# Side-chain swaps in a minibinder against a toad protein

The target is SH3 domain-binding glutamic acid-rich-like protein 3, isoform X2, from Bufo, and the sequence may cover just one domain.

Target sequence: MAGNLTFYMTSVTSSRETKSQQNEIKRILDSHGITYDSVDISIDKCLLDKMREKAGNPSAVPPQLFRGEKCIGF

Starting design: QLSLSEERERMYDRALELYRSLQKNSGPGAPPEQRRLLRAAMLFIVAYLAYEMTREEAEEAGSGSKEEAERALRRAERHFQRAFREFLAALQ

Modelled complex:
């Protein structure tokens, strides 16, 4: 049994590419009825820090997808 | 010799590696074909994930919901196959 899917994203970004990628990821997951938690790292720096800790990469940026504690994307 | 499932996992791993490499080297001035490949890789990665999760749910479905699970799996597989073909086309 795999863990929950967590989608780290940012609602505050000047990058059109980031916005586009995040929207496409949501569209695909929603179209298949897949349940996931969205985490907006722009609301609290501790969320960004936690995302980077889970990715094992201090330079990681949204979007990021995790299943349980395993980074499975981006 | 690899099974079909193992071959799909290897292609998924290749797509992840390619996406991460392209994302590092992509900026506003990146060539259009590089941006297209980046997007195709992203779409394939997410479609593969969706297919895998749907397959797992179908394997866990009881007899009462098996028909619905199989339909969902076929839809996810078709989307995955289309995303895979587009990813391969972008690699050319």
């Amino acid at each position: 049994m795999a863990g929950n899917l967590t989608f780290y994203m940012t609602s505050v970004t000047s990058s059109r590419e980031t916005k586009s990628q995040q929207n496409e990821i949501k569209r695909i997951l929603d179209s298949h009825g897949i349940t996931y938690d969205s985490v907006d790292i722009s609301i609290d720096k501790c969320l960004l820090d936690k995302m980077r800790e889970k990715a094992g990469n201090p330079s990681a940026v949204p979007p990021q997808l995790f299943r349980g504690e395993k980074c499975i994307g981006f | 010799q690899l099974s079909l499932s193992e071959e799909r996992e290897r292609m998924y791993d290749r797509a992840l590696e390619l996406y991460r490499s392209l994302q590092k080297n992509s900026g506003p001035g990146a060539p259009p074909e590089q941006r297209r490949l980046l997007r195709a890789a992203m779409l394939f990665i997410v479609a593969y994930l969706a297919y895998e999760m749907t397959r797992e749910e179908a394997e866990e479905a009881g007899s009462g919901s098996k028909e619905e699970a199989e339909r969902a799996l076929r839809r996810a597989e078709r989307h995955f196959q289309r995303a895979f073909r587009e990813f391969l086309a972008a690699l050319q």

The design is a 92-residue minibinder whose second helix lies along the target. Its Met42, Ile45, Val46, Leu49 and Met53 cover a largely nonpolar surface that includes target Leu5, Ile28, Leu29, Ile72 and Phe74. At either end of this row, binder Arg39 pairs with target Glu24, and binder Glu56 with target Arg67. The first helix reaches target Gln21 and the stretch from Ile72 to Phe74, while the third meets target Ile28 and His32.

All structures and binding effects here are computed, and none is measured. Each candidate is built from and compared with the parent, the best design so far. Swapped residues always belong to the binder.

1. The first candidate has serine in place of Ile45, phenylalanine in place of Leu49 and tyrosine in place of Arg75. Ile45 rests on target Phe74, Leu49 lies against target Leu5 and Ile72, and Arg75 grazes target His32. The candidate is predicted to bind much more weakly. No reliable bound arrangement emerges, so contacts cannot explain why, though lost nonpolar surface at 45 and crowding at 49 are plausible.

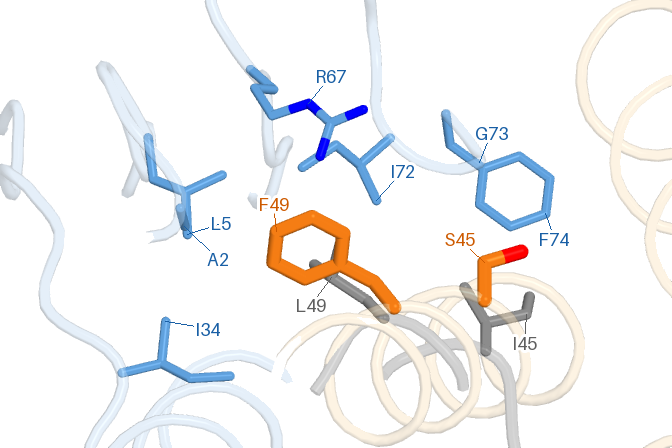
Phenylalanine in place of Leu49 and serine in place of Ile45, with old side chains gray, new ones orange, and target residues, including Leu5, Ile72 and Phe74, blue. Dashes in these pictures mark polar contacts in a single prediction; the description keeps to bonds found in a majority of the models.

2. Next come tryptophan in place of Tyr19, tyrosine in place of Leu49 and aspartate in place of Glu60. Tyr19 hydrogen-bonds to target Gln21 and touches target Phe74, Leu49 meets target Leu5 and Ile72, and Glu60 brushes target Met1. The modelled interface deteriorates sharply, and again the binder cannot be placed with confidence. Both candidates put a ring at 49, which suggests limited room there without proving it.

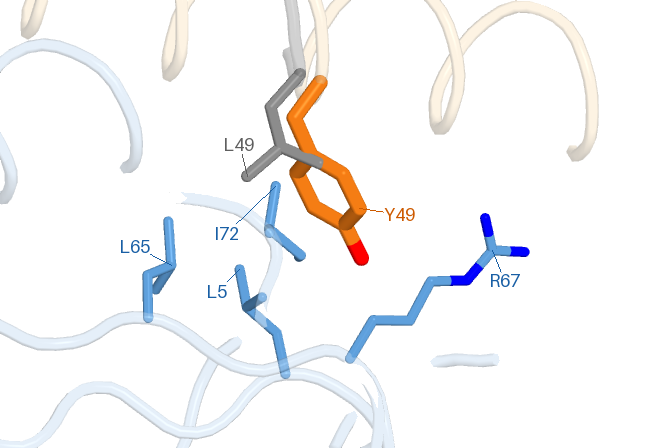
Tyrosine in place of Leu49, beside target Leu5, Leu65, Arg67 and Ile72.

3. This candidate carries alanine in place of Arg39, arginine in place of Met42 and leucine in place of Arg75. Arg39 bonds to target Ser20 and Glu24, Met42 sits among target Gln21, Glu24 and Phe74, and Arg75 skims target His32. The swaps are expected to reduce affinity greatly. Ala39 loses both bonds, Arg42 hydrogen-bonds to target Gln21 beside target Ile25, Pro63 and Phe74, and Leu75 meets target Ser31 and His32. Losing a salt bridge while putting charge among nonpolar groups is probably costly.

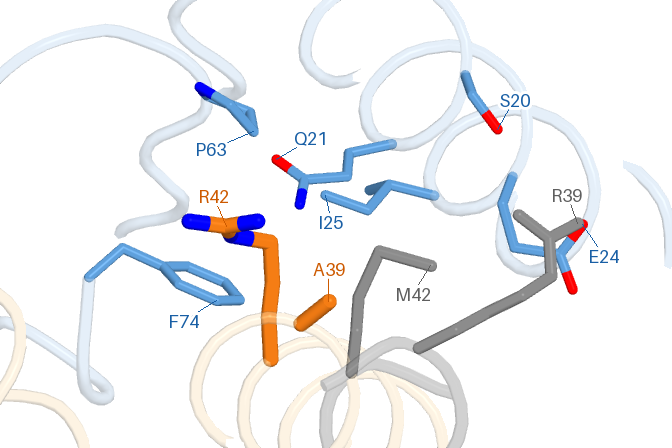
Arginine in place of Met42 and alanine in place of Arg39, near target Ser20, Gln21, Glu24 and Phe74.

4. Isoleucine goes in place of Ala50, a second-helix residue that touches only target His32. The candidate is predicted to bind more tightly and becomes the parent. Ile50 reaches target Ile28, Leu29 and Ile34 as well, although binder Val46 gives up target Leu29. The larger side chain apparently fills a nonpolar hollow that alanine leaves empty.

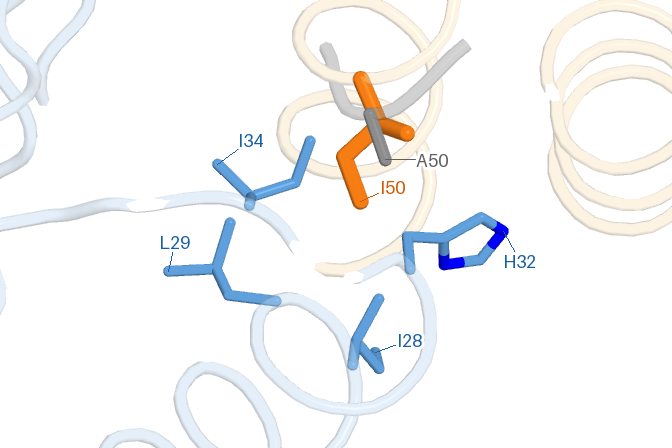
Isoleucine in place of Ala50, among target Ile28, Leu29, His32 and Ile34.

5. The swaps are tyrosine in place of Arg20, leucine in place of Val46 and glutamine in place of Glu60. Arg20 and Glu60 hydrogen-bond to the target backbone at Gly73 and Met1 respectively, and Val46 touches target Ile28 and Phe74. This is expected to be a weaker binder. Tyr20 bonds to the backbone of target Phe74, and Gln60 loses its bond. Leu46 gains target Ile25 and Leu29 but leaves Phe74, perhaps because its extra length shifts the helix.

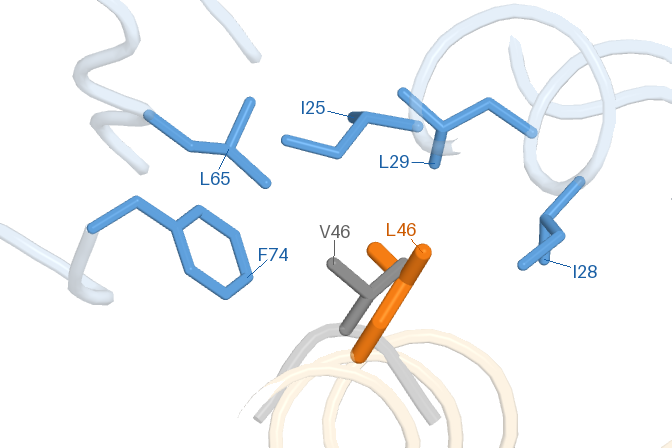
Leucine in place of Val46, with target Ile25, Ile28, Leu29 and Phe74.

6. Here phenylalanine stands in place of Tyr19, isoleucine in place of Leu43 and arginine in place of Thr54. Tyr19 contacts target Gln21 and Phe74, Leu43 touches target Glu24, and Thr54 has no lasting partner. The modelled interface improves, and all three swaps are kept. Phe19 retains its packing without the hydrogen bond, Ile43 adds target Ile28, and Arg54 bonds to the backbone of target His32. Either new contact could contribute.

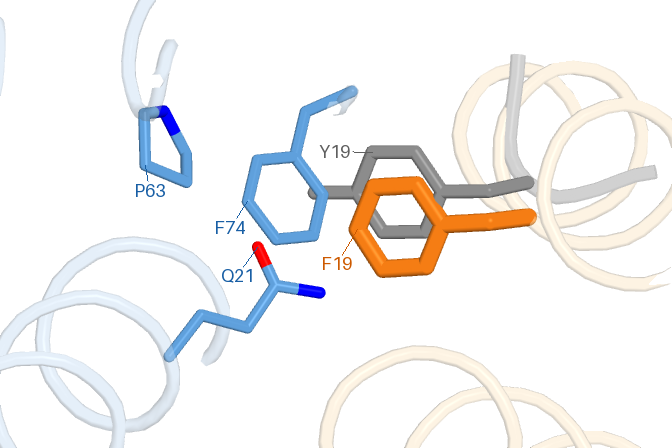
Phenylalanine in place of Tyr19, beside target Gln21, Pro63 and Phe74.

7. The second helix receives histidine in place of Arg39, methionine in place of Ile45 and asparagine in place of Arg54. The old residues engage target Glu24, Phe74 and the His32 backbone, respectively. The combination is predicted to be very harmful. Met45 still touches target Phe74, but the salt bridge and backbone bond disappear, probably because histidine and asparagine lack arginine's reach and dependable charge.

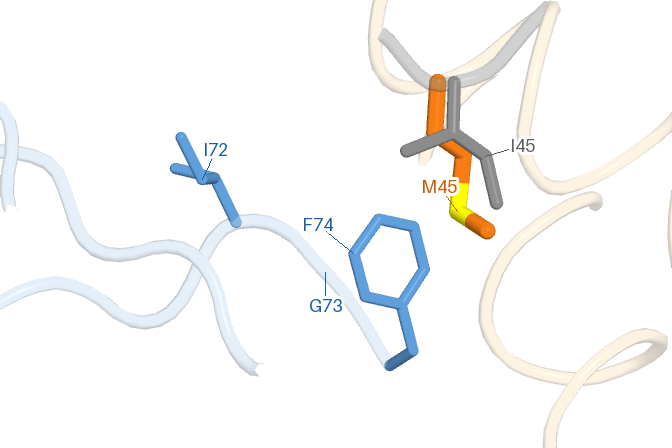
Methionine in place of Ile45, near target Ile72, Gly73 and Phe74.

8. Lysine is tried in place of Met42, which nestles among target Gln21, Glu24, Ile25 and Phe74. The candidate is predicted to bind more weakly. Lys42 forms a salt bridge with target Glu24 but leaves target Gln21 and Ile25, and first-helix contacts fall away too. The charge pair seemingly cannot repay the loss of methionine's nonpolar fit.

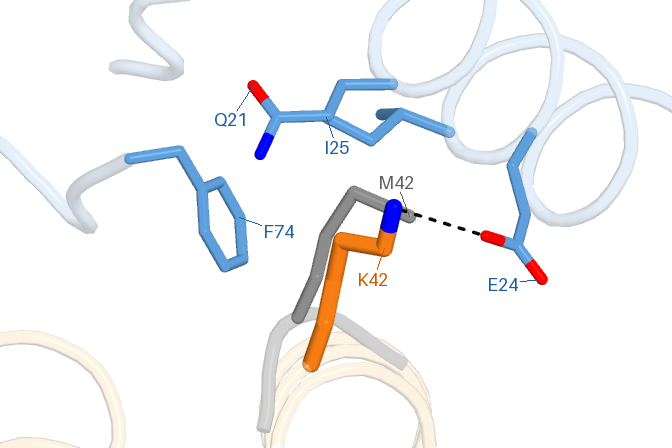
Lysine in place of Met42, among target Gln21, Glu24, Ile25 and Phe74.

9. On the third helix, lysine goes in place of Arg75, which only grazes target Ser31 and His32. The swap is predicted to be harmless, but the parent stays. Lys75 bonds to the backbone of target Ser31 and leans on target His32. At the interface's edge, such a bond may do little more than replace one with water.

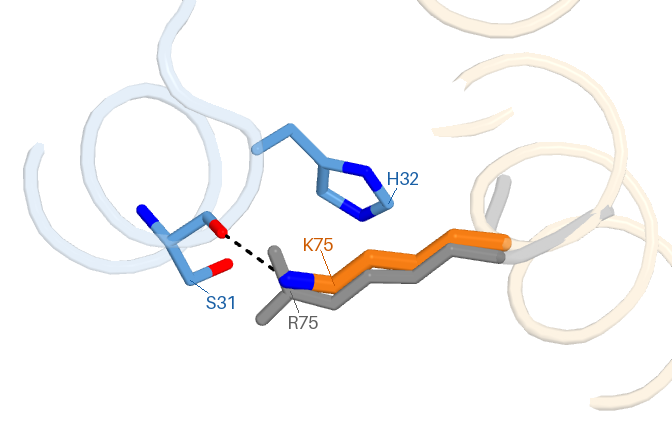
Lysine in place of Arg75, beside target Ser31 and His32.

10. This candidate has histidine in place of Gly27, a loop residue with no persistent target contact. Predicted affinity is essentially unchanged, and the swap is not kept. His27 finds no partner either, which probably explains the indifference.

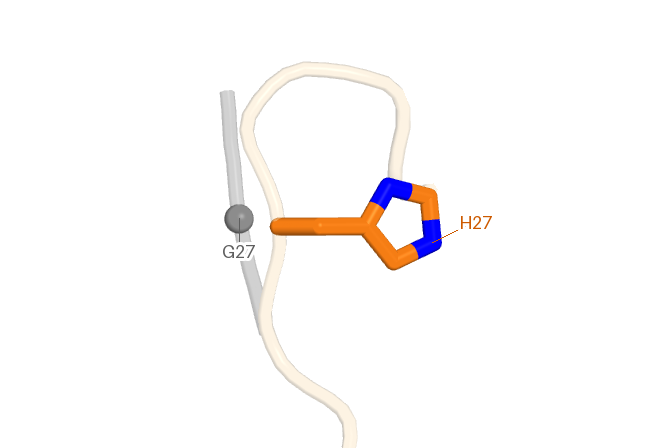
Histidine in place of Gly27, with no target residue near enough to draw.

11. Lysine goes in place of Arg35, a second-helix residue that forms a salt bridge with target Glu17. The candidate is expected to bind about as well as the parent, which stays. Lys35 makes no lasting contact, so this particular bridge appears dispensable.

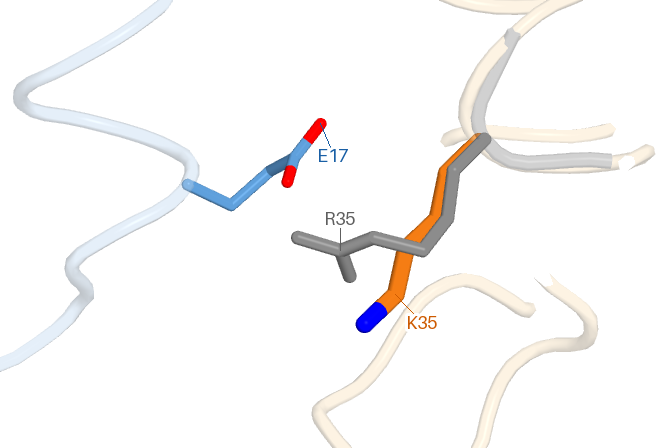
Lysine in place of Arg35, with target Glu17.

12. The swaps are glutamine in place of Leu38, asparagine in place of Arg39 and leucine in place of Ile43. Leu38 brushes target Glu17 and Gln21, Arg39 pairs with target Glu24, and Ile43 touches target Glu24 and Ile28. The modelled interface deteriorates. Gln38 and Asn39 hardly reach target Gln21, and Leu43 loses target Ile28. As in candidates 3 and 7, the missing Arg39 bridge is a likely cause, though not an isolated one.

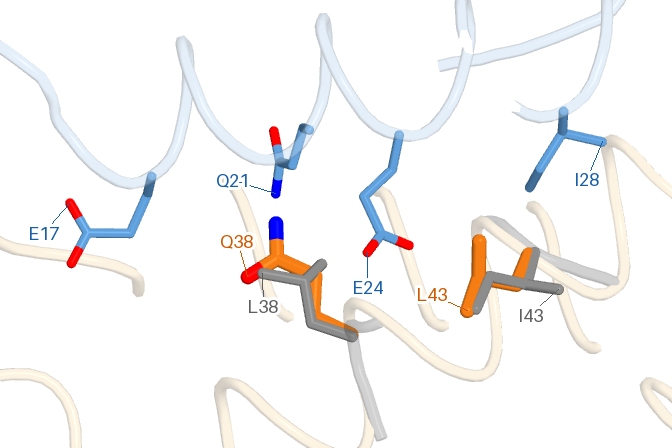
Leucine in place of Ile43 and glutamine in place of Leu38, near target Glu17, Gln21, Glu24 and Ile28.

13. Aspartate is tried in place of Arg85, a third-helix residue with no regular partner on the target. The charge reversal is predicted to be harmless, and the parent is retained. Asp85 also stays clear of the target, so charge here probably matters little.

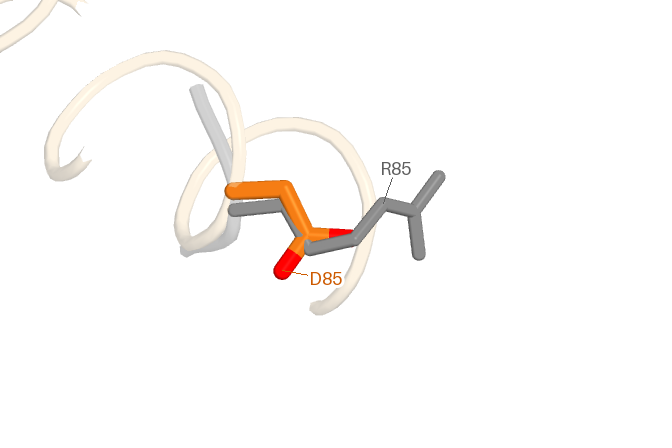
Aspartate in place of Arg85, with no target residue within drawing range.

14. Phenylalanine goes in place of His79, which lies against target Ile28 and His32 and hydrogen-bonds to the latter. The modelled interface is about as good as before, so the parent stays. Phe79 keeps the packing without the bond, suggesting that either ring serves.

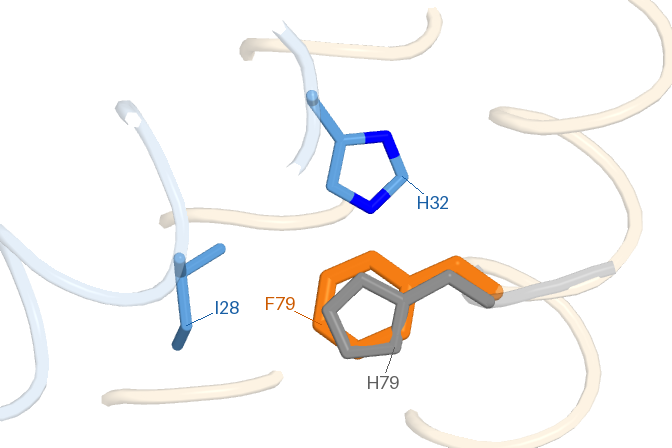
Phenylalanine in place of His79, against target Ile28 and His32.

15. This candidate combines serine in place of Gln1, histidine in place of Gly27 and phenylalanine in place of His79. Of the old residues, only His79 holds the target, at Ile28 and His32. No real change in affinity is expected, and nothing is carried forward. Phe79 preserves that packing while both loop positions remain unengaged, consistent with the single swaps.

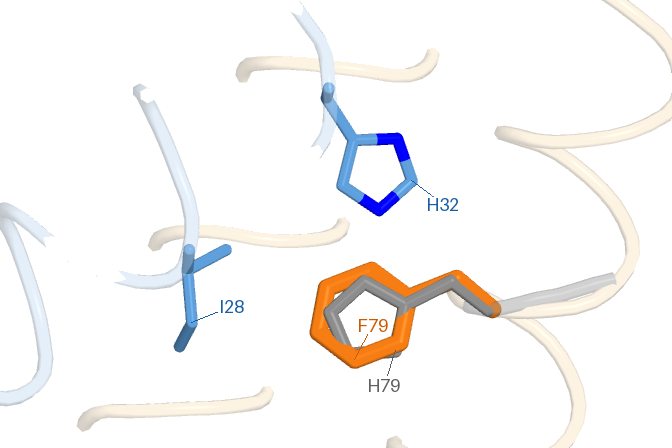
Phenylalanine in place of His79 in this combination, with target Ile28 and His32.

16. Histidine in place of Gly27 now accompanies leucine in place of Phe44 and lysine in place of Arg75. Gly27 and Phe44 have no stable target contact, and Arg75 skims target Ser31 and His32. The set is expected to enhance affinity, making this the parent. Lys75 repeats its contacts from candidate 9, while His27 and Leu44 stay off the target. Elsewhere, binder Ser26 bonds to target Glu17 and binder Val46 gains target Ile25, though other contacts lapse. Since the other two swaps are neutral alone, Leu44 may help the helices settle, or the effect may need the combination.

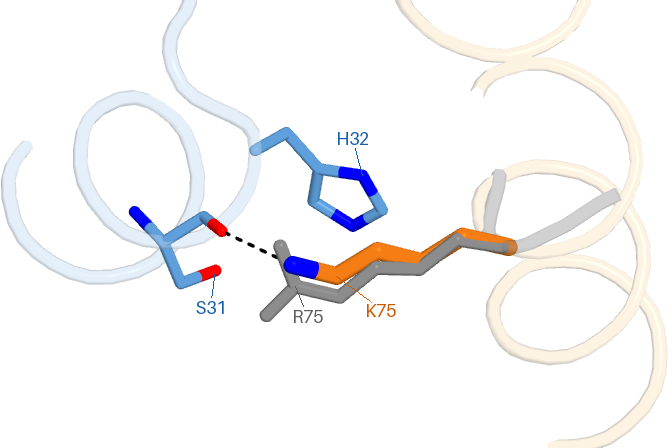
Lysine in place of Arg75 in this combination, with target Ser31 and His32.

17. Next are methionine in place of Arg20, leucine in place of Met42 and phenylalanine in place of Glu60. Arg20 bonds to the backbone of target Phe74, Met42 contacts target Gln21, Glu24, Ile25 and Phe74, and Glu60 grazes target Met1. Together the swaps are predicted to be harmful. Met20 touches target Phe74 without bonding, Leu42 keeps methionine's partners, and Phe60 has none. The lost bond or leucine's branched shape may be responsible.

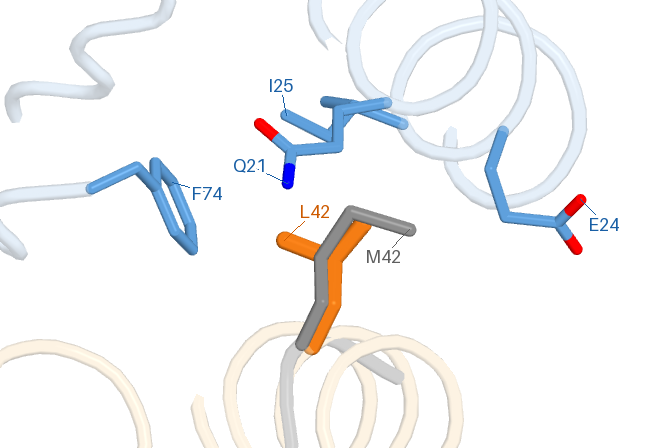
Leucine in place of Met42, among target Gln21, Glu24, Ile25 and Phe74.

18. This candidate has lysine in place of Leu38, valine in place of Ile43 and glutamate in place of Ser65. Leu38 brushes target Glu17 and Gln21, Ile43 touches target Glu24 and Ile28, and Ser65 is unengaged. It is expected to be a stronger binder and becomes the parent. Lys38 forms a salt bridge with target Glu17, Val43 keeps target Ile28, Glu65 stays free, and binder Ile45 gains target Ile72. Facing an acidic residue with a positive charge plausibly helps, though no swap is tested alone.

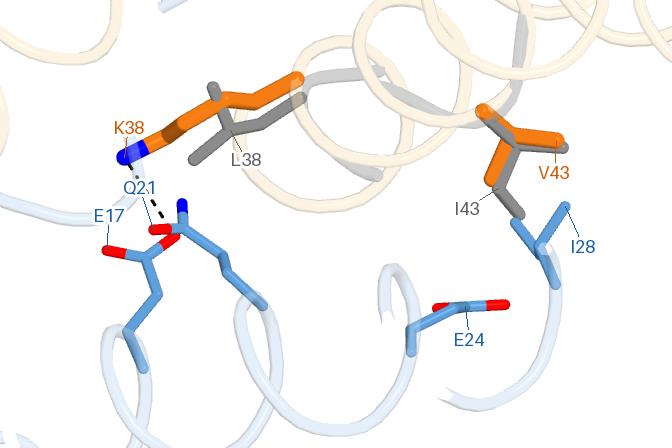
Valine in place of Ile43 and lysine in place of Leu38, near target Glu17, Gln21, Glu24 and Ile28.

19. The swaps are glutamate in place of Arg20, phenylalanine in place of Arg35 and leucine in place of Ile50. Arg20 bonds to the backbone of target Phe74, Arg35 skims target Glu17, and Ile50 meets target Ile28, Leu29, His32 and Ile34. The candidate is predicted to bind far more weakly. Phe35 rests on target Glu17, but Glu20 loses contact and Leu50 misses target Ile28. Glutamate's inability to donate arginine's hydrogen bond and a poorer fit at 50 may both count.

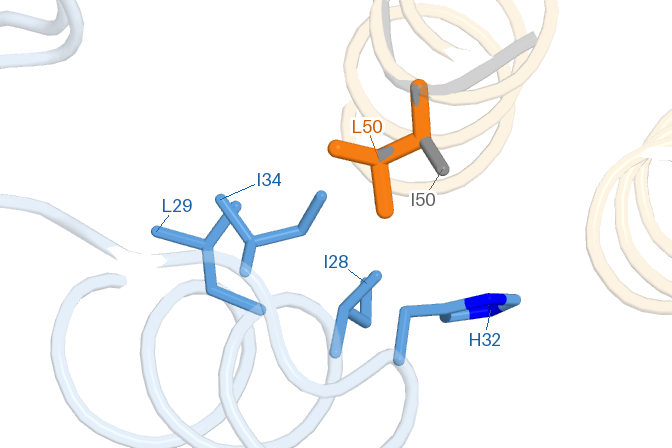
Leucine in place of Ile50, among target Ile28, Leu29, His32 and Ile34.

Candidate 18 is the best overall. Its interface is modelled with confidence, and it is predicted to bind far more tightly than the starting design. It carries forward Phe19, His27, Lys38, Val43, Leu44, Ile50, Arg54, Glu65 and Lys75.

Final design: QLSLSEERERMYDRALELFRSLQKNSHPGAPPEQRRLKRAAMVLIVAYLIYEMRREEAEEAGSGEKEEAERALRKAERHFQRAFREFLAALQ

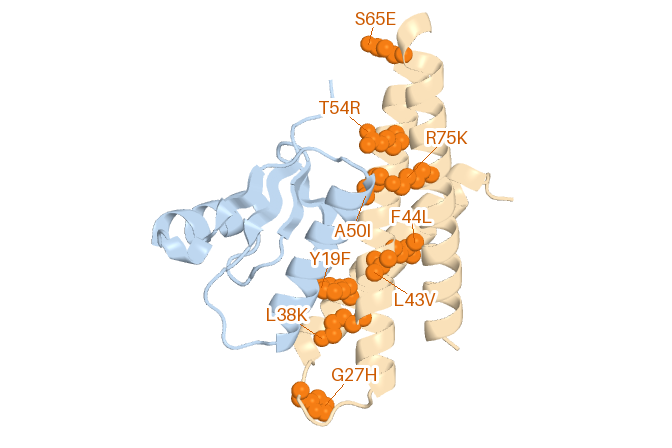
The final complex, with the target pale blue, the binder pale orange and side chains that differ from the start as orange spheres.

Against this target, the predictions favor a helix with a closely fitted nonpolar face: binder Met42, Val43, Ile45, Val46, Leu49, Ile50 and Met53. Single swaps give the clearest lessons, preferring isoleucine to alanine at 50 and methionine to lysine at 42. Rings suit the flanks, with phenylalanine at 19 against target Phe74, and histidine or phenylalanine at 79 against target Ile28 and His32.

Around that face, the predictions favor long, positive side chains. Binder Lys38 and Arg39 pair with target Glu17 and Glu24, while binder Arg20 and Arg54 hydrogen-bond to the target backbone. This support comes from combined swaps, so it is less certain. The single swaps at binder positions 27, 35, 75 and 85 make little predicted difference.

The predictions disfavor positive charge at binder position 42. More tentatively, they also argue against aromatic rings at 49, serine at 45, leucine at 46 or 50, and giving up the arginines at 20, 39 and 54.